Substitutions in an antibody Fv against a c-type cytochrome

The target was a c-type cytochrome from Hydrogenophaga sp.: MKTTAPLSLALLTALLAGPAAASWNLALDKDCLACHGTPPRGDAPTIERLAKRSEGLRGNEEKIRQEAQKLRSRHDAVAHSQLSQADAERLVRWLADGAK

The starting Fv, with its heavy chain (HC) and light chain (LC) each numbered sequentially, was: VH: EVKLEESGGGLVQPGGSMKLSCVASGFNFGASNMNWVRQSPEKGLEWVAEILHKALKYGTHYAESVKGRFTISRDDSKSSVYLQMNNLRPEDTGIYYCTRLGPSGRDYWGQGTLVTVSA VL: DIVLTQSPASLAVSLGQRATISCRASESVKVGPFYLVNWFQQKPGQPPKLLIYSNSKLRSGVPARFSGSGSGTDFSLNIHPMEEDDIAMYFCQQLKAIPTTFGGGTKLEIK

The two are predicted to dock like this:
Amino acid sequence: MKTTAPLSLALLTALLAGPAAASWNLALDKDCLACHGTPPRGDAPTIERLAKRSEGLRGNEEKIRQEAQKLRSRHDAVAHSQLSQADAERLVRWLADGAK
Amino acid sequence: EVKLEESGGGLVQPGGSMKLSCVASGFNFGASNMNWVRQSPEKGLEWVAEILHKALKYGTHYAESVKGRFTISRDDSKSSVYLQMNNLRPEDTGIYYCTRLGPSGRDYWGQGTLVTVSA
Amino acid sequence: DIVLTQSPASLAVSLGQRATISCRASESVKVGPFYLVNWFQQKPGQPPKLLIYSNSKLRSGVPARFSGSGSGTDFSLNIHPMEEDDIAMYFCQQLKAIPTTFGGGTKLEIK
Repeated sequence: MKTTAPLSLALLTALLAGPAAASWNLALDKDCLACHGTPPRGDAPTIERLAKRSEGLRGNEEKIRQEAQKLRSRHDAVAHSQLSQADAERLVRWLADGAK
Repeated sequence: EVKLEESGGGLVQPGGSMKLSCVASGFNFGASNMNWVRQSPEKGLEWVAEILHKALKYGTHYAESVKGRFTISRDDSKSSVYLQMNNLRPEDTGIYYCTRLGPSGRDYWGQGTLVTVSA
Repeated sequence: DIVLTQSPASLAVSLGQRATISCRASESVKVGPFYLVNWFQQKPGQPPKLLIYSNSKLRSGVPARFSGSGSGTDFSLNIHPMEEDDIAMYFCQQLKAIPTTFGGGTKLEIK
């Protein structure tokens, strides 16, 4: 099997990394790293710990949707409540996939 | 429009005390971690203190150079953050900025208030 | 603490040319794929103004002639083309570690 960096294989590799990179950008844009960085602020978990906590959701879109609704309903951080449902689902799915 | 307005600076003798205030508007203050950053010709920009928002239990952090002498506090009902400075030293002289800092491009800075510690 | 070393301390650049300011971190400033390095412009009597965040991301409203780049521990702010309005002090900042720290600054002038 060839491992190449031509545009077609880079496109497949970028597709596998692209959704992850887009989700990291979404986390940055939605200010998640203000509290969930390294080191995190207060008792907020790191992104890595959130990913481990979310492993059981992997591939389960209904549970991902439900977890995203819970995230948006939390009163402990305004950044969570200001997420759209679509963005919250994208972030939860990304965490369930290991935050890669 | 985001606005951070510092007050309370002035001239003080070494060993003295001073309290800085900062009033915020135009953003969600209650969900923001707030900071003081000072600037002097000798040391440049230097972070001084941080107070976390309510959901992070108002935790505080201090630069080693001010620990034990300075206390950061906040009053969310007044959208205000404070810096109580005790046992002031000449090296504490500088412009003190009230700030909201972060990695996502949402920084806010006040105009600053000058603190001069001189005999 | 993470030490940020800026160079040069002072730089004079002709109008229309490229100004390059360097910032070196004493240890990693990476979180995920991002280098948490900000760049600020400061004019006399004003607070610092954020230009670039997360190494390479342009803050809304900042002219596209400002750009940031770098990897590892070496970062640069570029201004191209240089304009009179760009005469100022420039500072880098890291937000990976507590405490957040700043570079010593670079004074940018017209040659």

All structures and binding outcomes here were computed, and none was tested by experiment.

The first variant combined HC P103L with LC P33V. The HC proline lay against target L33 and A34, the LC proline against target W24. Predicted binding was impaired relative to the starting design, which remained the reference. The valine still reached W24, but the leucine lost A34, and packing elsewhere on target D31, L33 and T38 disappeared. Either proline may have been holding its loop in shape.

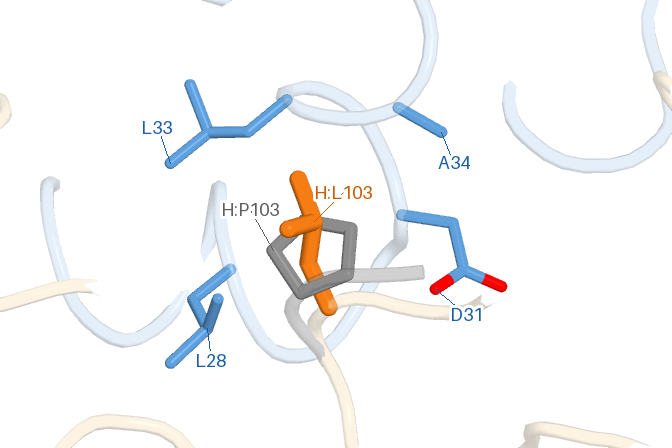
HC P103L, with the old side chain gray, the new one orange, and target L28, D31, L33 and A34 blue. Dashes in these pictures mark polar contacts in a single prediction; the text follows the consensus of the predictions, so the two can differ.

HC P103R replaced the same HC proline, alongside LC Y53S at a framework tyrosine that grazed target L28. The pair was predicted to be unfavorable. The arginine kept the proline's contacts but sat near target R41, possibly causing repulsion. The serine made no stable contact, and LC K57 lost its hydrogen bond to target N25, so either substitution could have contributed.

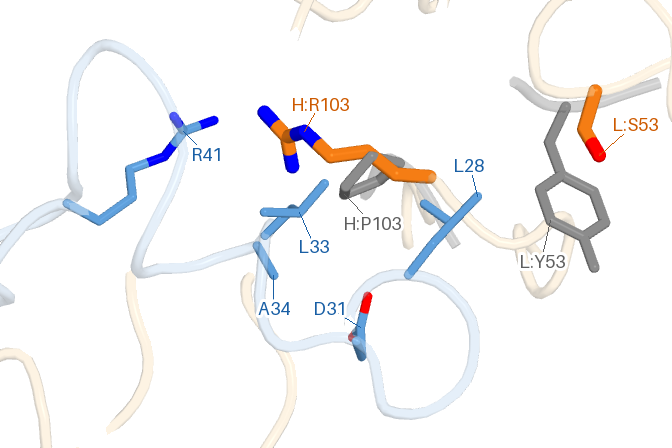
HC P103R and LC Y53S with target L28, D31, L33, A34 and R41.

LC T100I altered a CDR-L3 threonine that had no lasting contact with the target. Against the reference, computed binding was flat, and the substitution was not kept. The isoleucine only brushed target R41, while small packing changes elsewhere may have cancelled out.

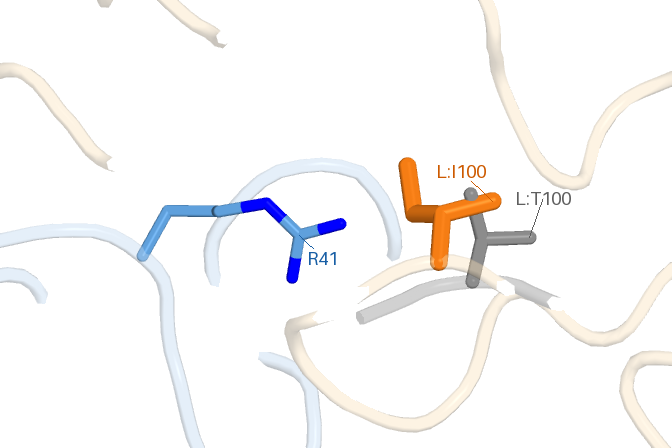
LC T100I with target R41.

LC F34W enlarged a CDR-L1 ring nestled among target W24, N25, L28 and L33. The complex was predicted to form less readily. Tryptophan retained only N25 and L28, and the hydrogen bond from LC K57 to N25 went too, suggesting that this helical patch fitted the smaller ring better.

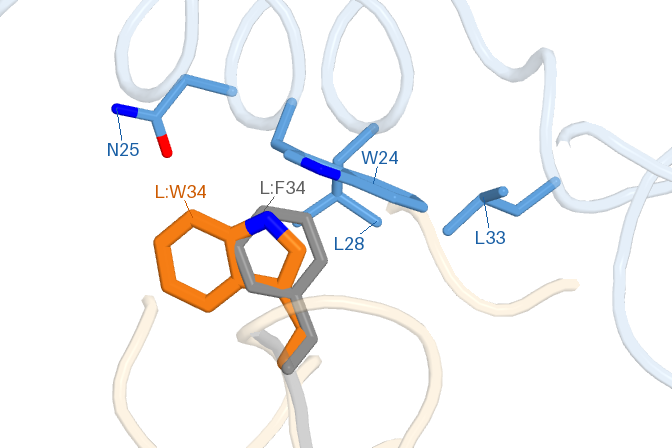
LC F34W with target W24, N25, L28 and L33.

HC R100H and HC R106Y removed two CDR-H3 arginines, the first salt-bridged to target D31 and the second hydrogen-bonded to the backbone of target D29. The predicted verdict was a loss. Histidine found no steady partner, and tyrosine scarcely reached D29. This acidic stretch probably preferred long, positively charged donors, although the two effects were not separated.

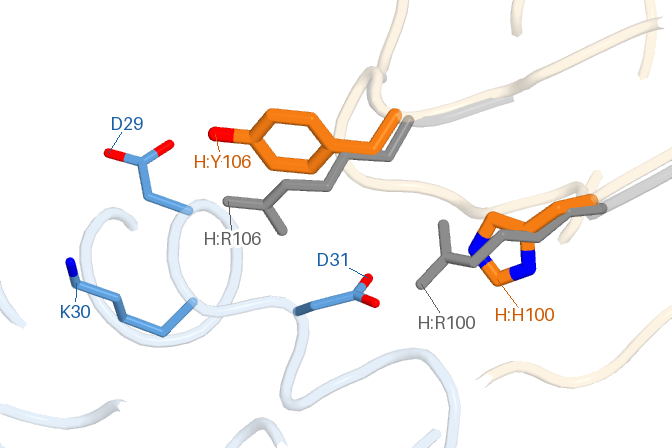
HC R100H and HC R106Y with target D29, K30 and D31.

HC N33L changed a CDR-H1 asparagine that only skimmed target A34, C35 and R41. With leucine there, the target was expected to be held more tightly, and this variant became the reference. The leucine packed against C35 and R41. Nearby, HC E50 added packing on R41, HC A31 reached target A79, and HC N28 hydrogen-bonded to target Q82. A nonpolar side chain seemed to fill space that the amide had occupied loosely.

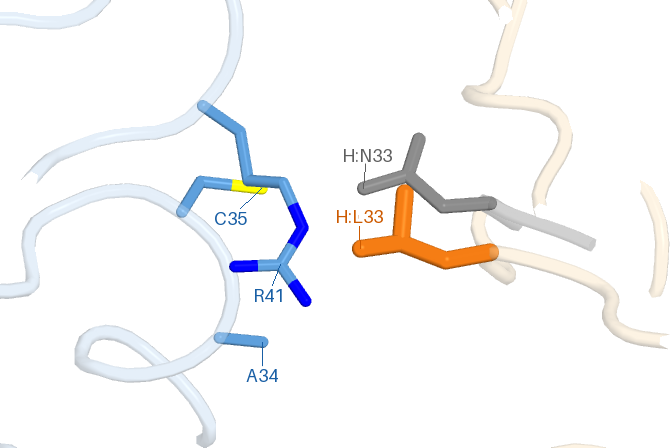
HC N33L with target A34, C35 and R41.

HC L33D then replaced that leucine on target C35 and R41, together with LC P33V at the proline on target W24. A severe impairment of predicted binding followed. The valine again preserved its contact, but the aspartate made none that lasted, and the neighboring gains that had come with leucine vanished. The cost of desolvating a carboxylate at a packing site was a plausible cause, though the valine may have shared the blame.

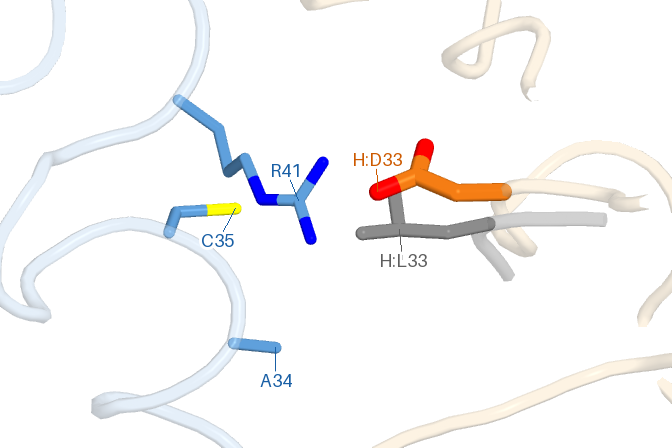
HC L33D with target A34, C35 and R41.

HC N28T was paired with LC L36F. The asparagine packed against and hydrogen-bonded to target Q82, whereas the CDR-L1 leucine had no regular partner. The pair was favorable for modelled binding and joined the reference. Threonine kept the hydrogen bond, and phenylalanine settled onto target L28 and L33, while HC P103 and LC V31 withdrew from the latter. Covering two leucines with a ring was an appealing explanation, but neither substitution was tried alone.

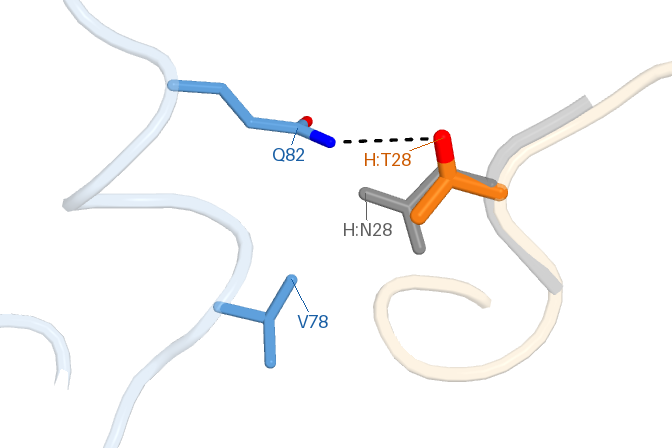
HC N28T with target V78 and Q82.

HC K54R and LC V37L changed two residues that did not steadily engage the target. Computed binding came out level with the reference, which stayed. The arginine grazed target D76, and the leucine remained out of contact. A new backbone hydrogen bond between HC A55 and D76 was perhaps offset by LC K96 leaving target T38.

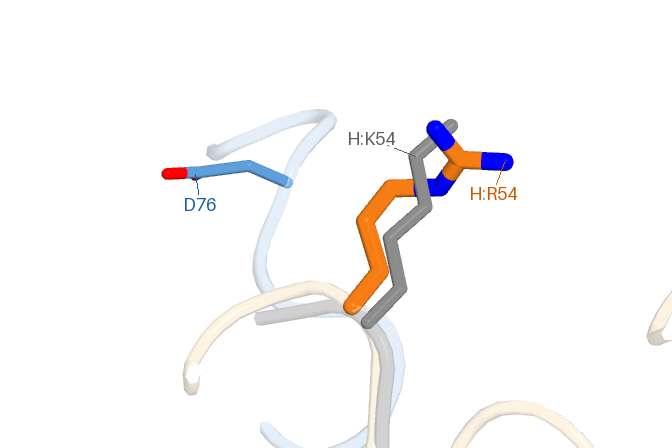
HC K54R with target D76.

HC L56H and LC K96Y replaced a leucine resting on target C35, R41 and A44 and a lysine resting on target T38. In the prediction, the complex formed less readily. Tyrosine kept T38, but histidine exchanged R41 for target G42. HC K57 lost its salt bridge to target D43, and LC F36 came off target L28. A polar ring may have disturbed the seating of CDR-H2, though the tyrosine could not be cleared.

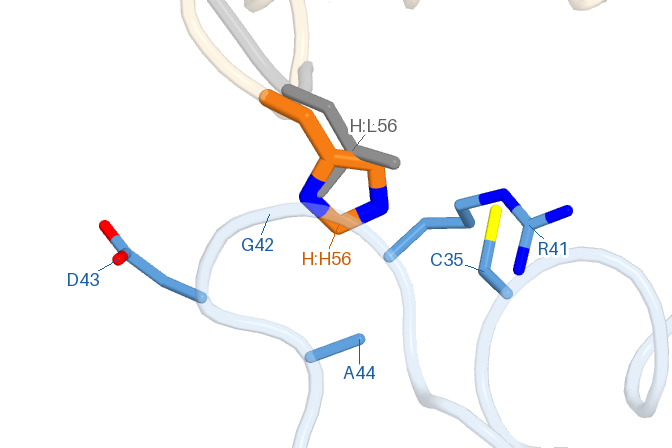
HC L56H with target C35, R41, G42, D43 and A44.

LC S56N altered a CDR-L2 serine lying away from the target. The computed verdict was neutral, and the serine stayed. Asparagine neither made contacts nor shifted others, as one would expect outside the interface.

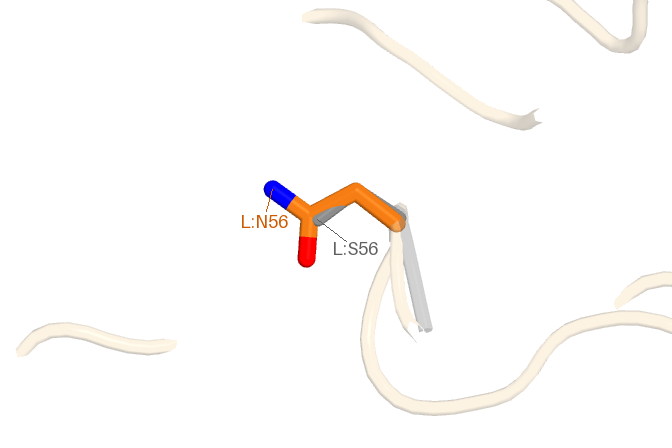
LC S56N, with no target residue near enough to draw.

HC K54R and LC T100I were next tried together, at positions where neither old residue held the target. The prediction was a tighter hold, and both entered the reference. The arginine had no stable contact, the isoleucine brushed target R41, and LC V31 gained packing on target G37. Both substitutions had appeared in neutral variants, and these sparse contacts did not explain the improvement.

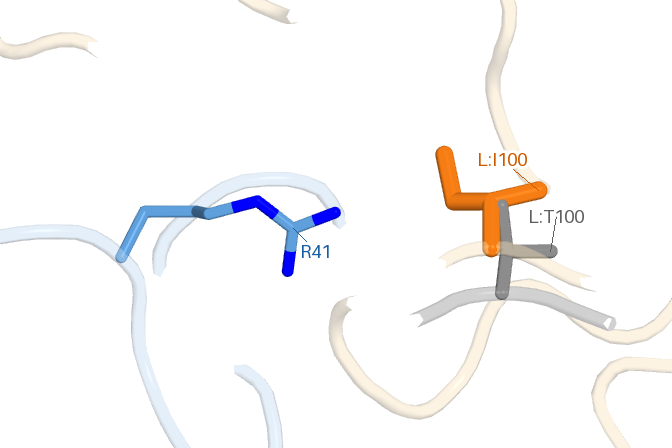
LC T100I beside target R41.

HC A55Y and HC R106K changed an alanine lying against target A77 and the arginine bonded to the backbone of target D29. The result was impaired predicted binding. Yet lysine kept that bond, and tyrosine spread across target H75 through V78, hydrogen-bonding to the H75 backbone. Two more hydrogen bonds appeared elsewhere, while LC K96 left target T38. The contacts alone did not account for the loss; the bulky ring may have carried a cost in strain or desolvation.

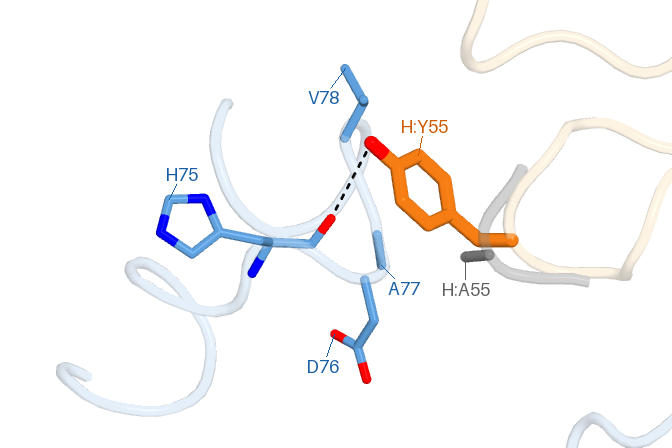
HC A55Y with target H75, D76, A77 and V78.

HC R106K, at the same arginine on target D29, was then combined with LC S56N at the noncontacting serine. This pair was neutral for predicted binding and was not retained. Lysine again supplied the backbone hydrogen bond, and asparagine touched nothing steadily. Since lysine appeared tolerated, HC A55Y became the likelier cause of the preceding loss.

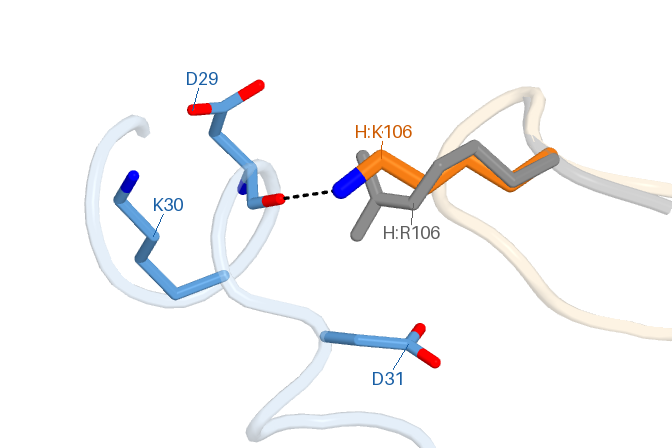
HC R106K with target D29, K30 and D31.

HC H53V and LC L95V shortened two side chains in glancing contact with target C35 and R41, respectively. Computed against the reference, the outcome was positive, and both were kept. Neither valine engaged the target, but HC S104 gained a hydrogen bond to the backbone of target L28, LC K57 gained one to target N25, and LC K96 reached target P39. One or both valines may have helped indirectly by letting the loops settle.

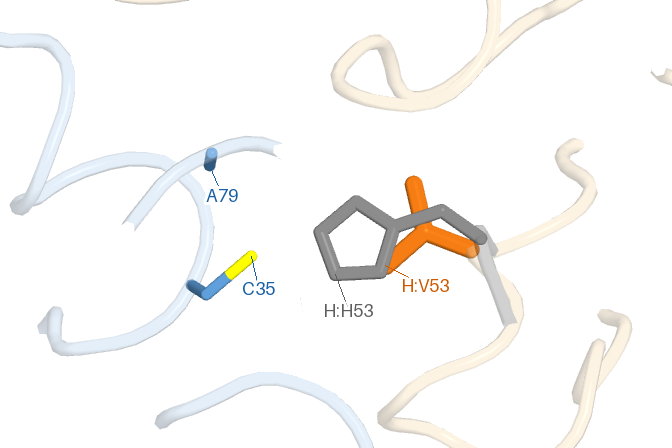
HC H53V with target C35 and A79.

HC L52F and HC R106P replaced a leucine packed against target R41 and the arginine that by now touched target D31 as well as the D29 backbone. The complex was predicted to form far less readily, and no reliable binding geometry emerged from which to read contacts. Proline would have removed a charged donor and constrained CDR-H3, while phenylalanine might have crowded R41, but both explanations remained conjecture.

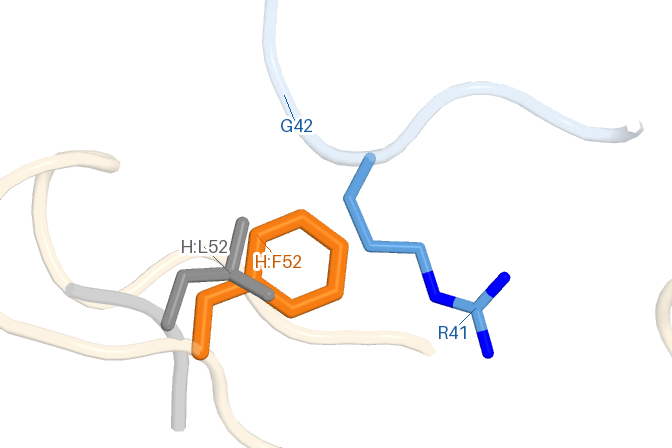
HC L52F with target R41 and G42.

The best design therefore carried HC N28T, N33L, H53V and K54R with LC L36F, L95V and T100I. Its interface was modelled with confidence, and its predicted binding was far better than that of the starting Fv.

Its sequence was: VH: EVKLEESGGGLVQPGGSMKLSCVASGFTFGASLMNWVRQSPEKGLEWVAEILVRALKYGTHYAESVKGRFTISRDDSKSSVYLQMNNLRPEDTGIYYCTRLGPSGRDYWGQGTLVTVSA VL: DIVLTQSPASLAVSLGQRATISCRASESVKVGPFYFVNWFQQKPGQPPKLLIYSNSKLRSGVPARFSGSGSGTDFSLNIHPMEEDDIAMYFCQQVKAIPITFGGGTKLEIK

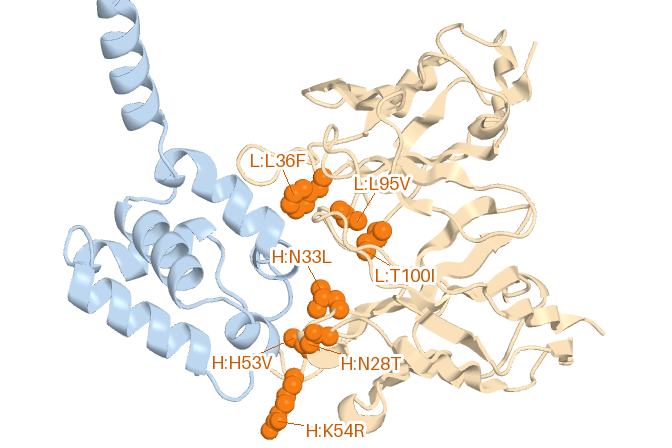
The whole final complex, with the target pale blue, the binder pale orange, and side chains that differ from the start as orange spheres.

Overall, the predictions favored well-fitted nonpolar side chains on two patches of the target. Around target A34, C35 and R41, that meant leucine at HC 33, supported by HC L52, HC L56 and LC I98. Over target W24, L28 and L33, it meant phenylalanines at LC 34 and 36 beside LC P33. Complementary charges framed this packing, with HC E50 on target R41, HC K57 on target D43 and HC R100 on target D31. Hydrogen bonds ran from HC T28 to target Q82, HC S104 to target D31, LC K57 to target N25, and either arginine or lysine at HC 106 to the target D29 backbone.

The predictions disfavored extra bulk at LC 34 and probably at HC 55. On the less certain evidence of paired substitutions, they also argued against polar residues at HC 33 and 56, replacing HC P103, and stripping CDR-H3 of its positive charges. Added contacts did not guarantee better predicted binding, and modest substitutions at the rim sometimes improved it while hardly meeting the target at all.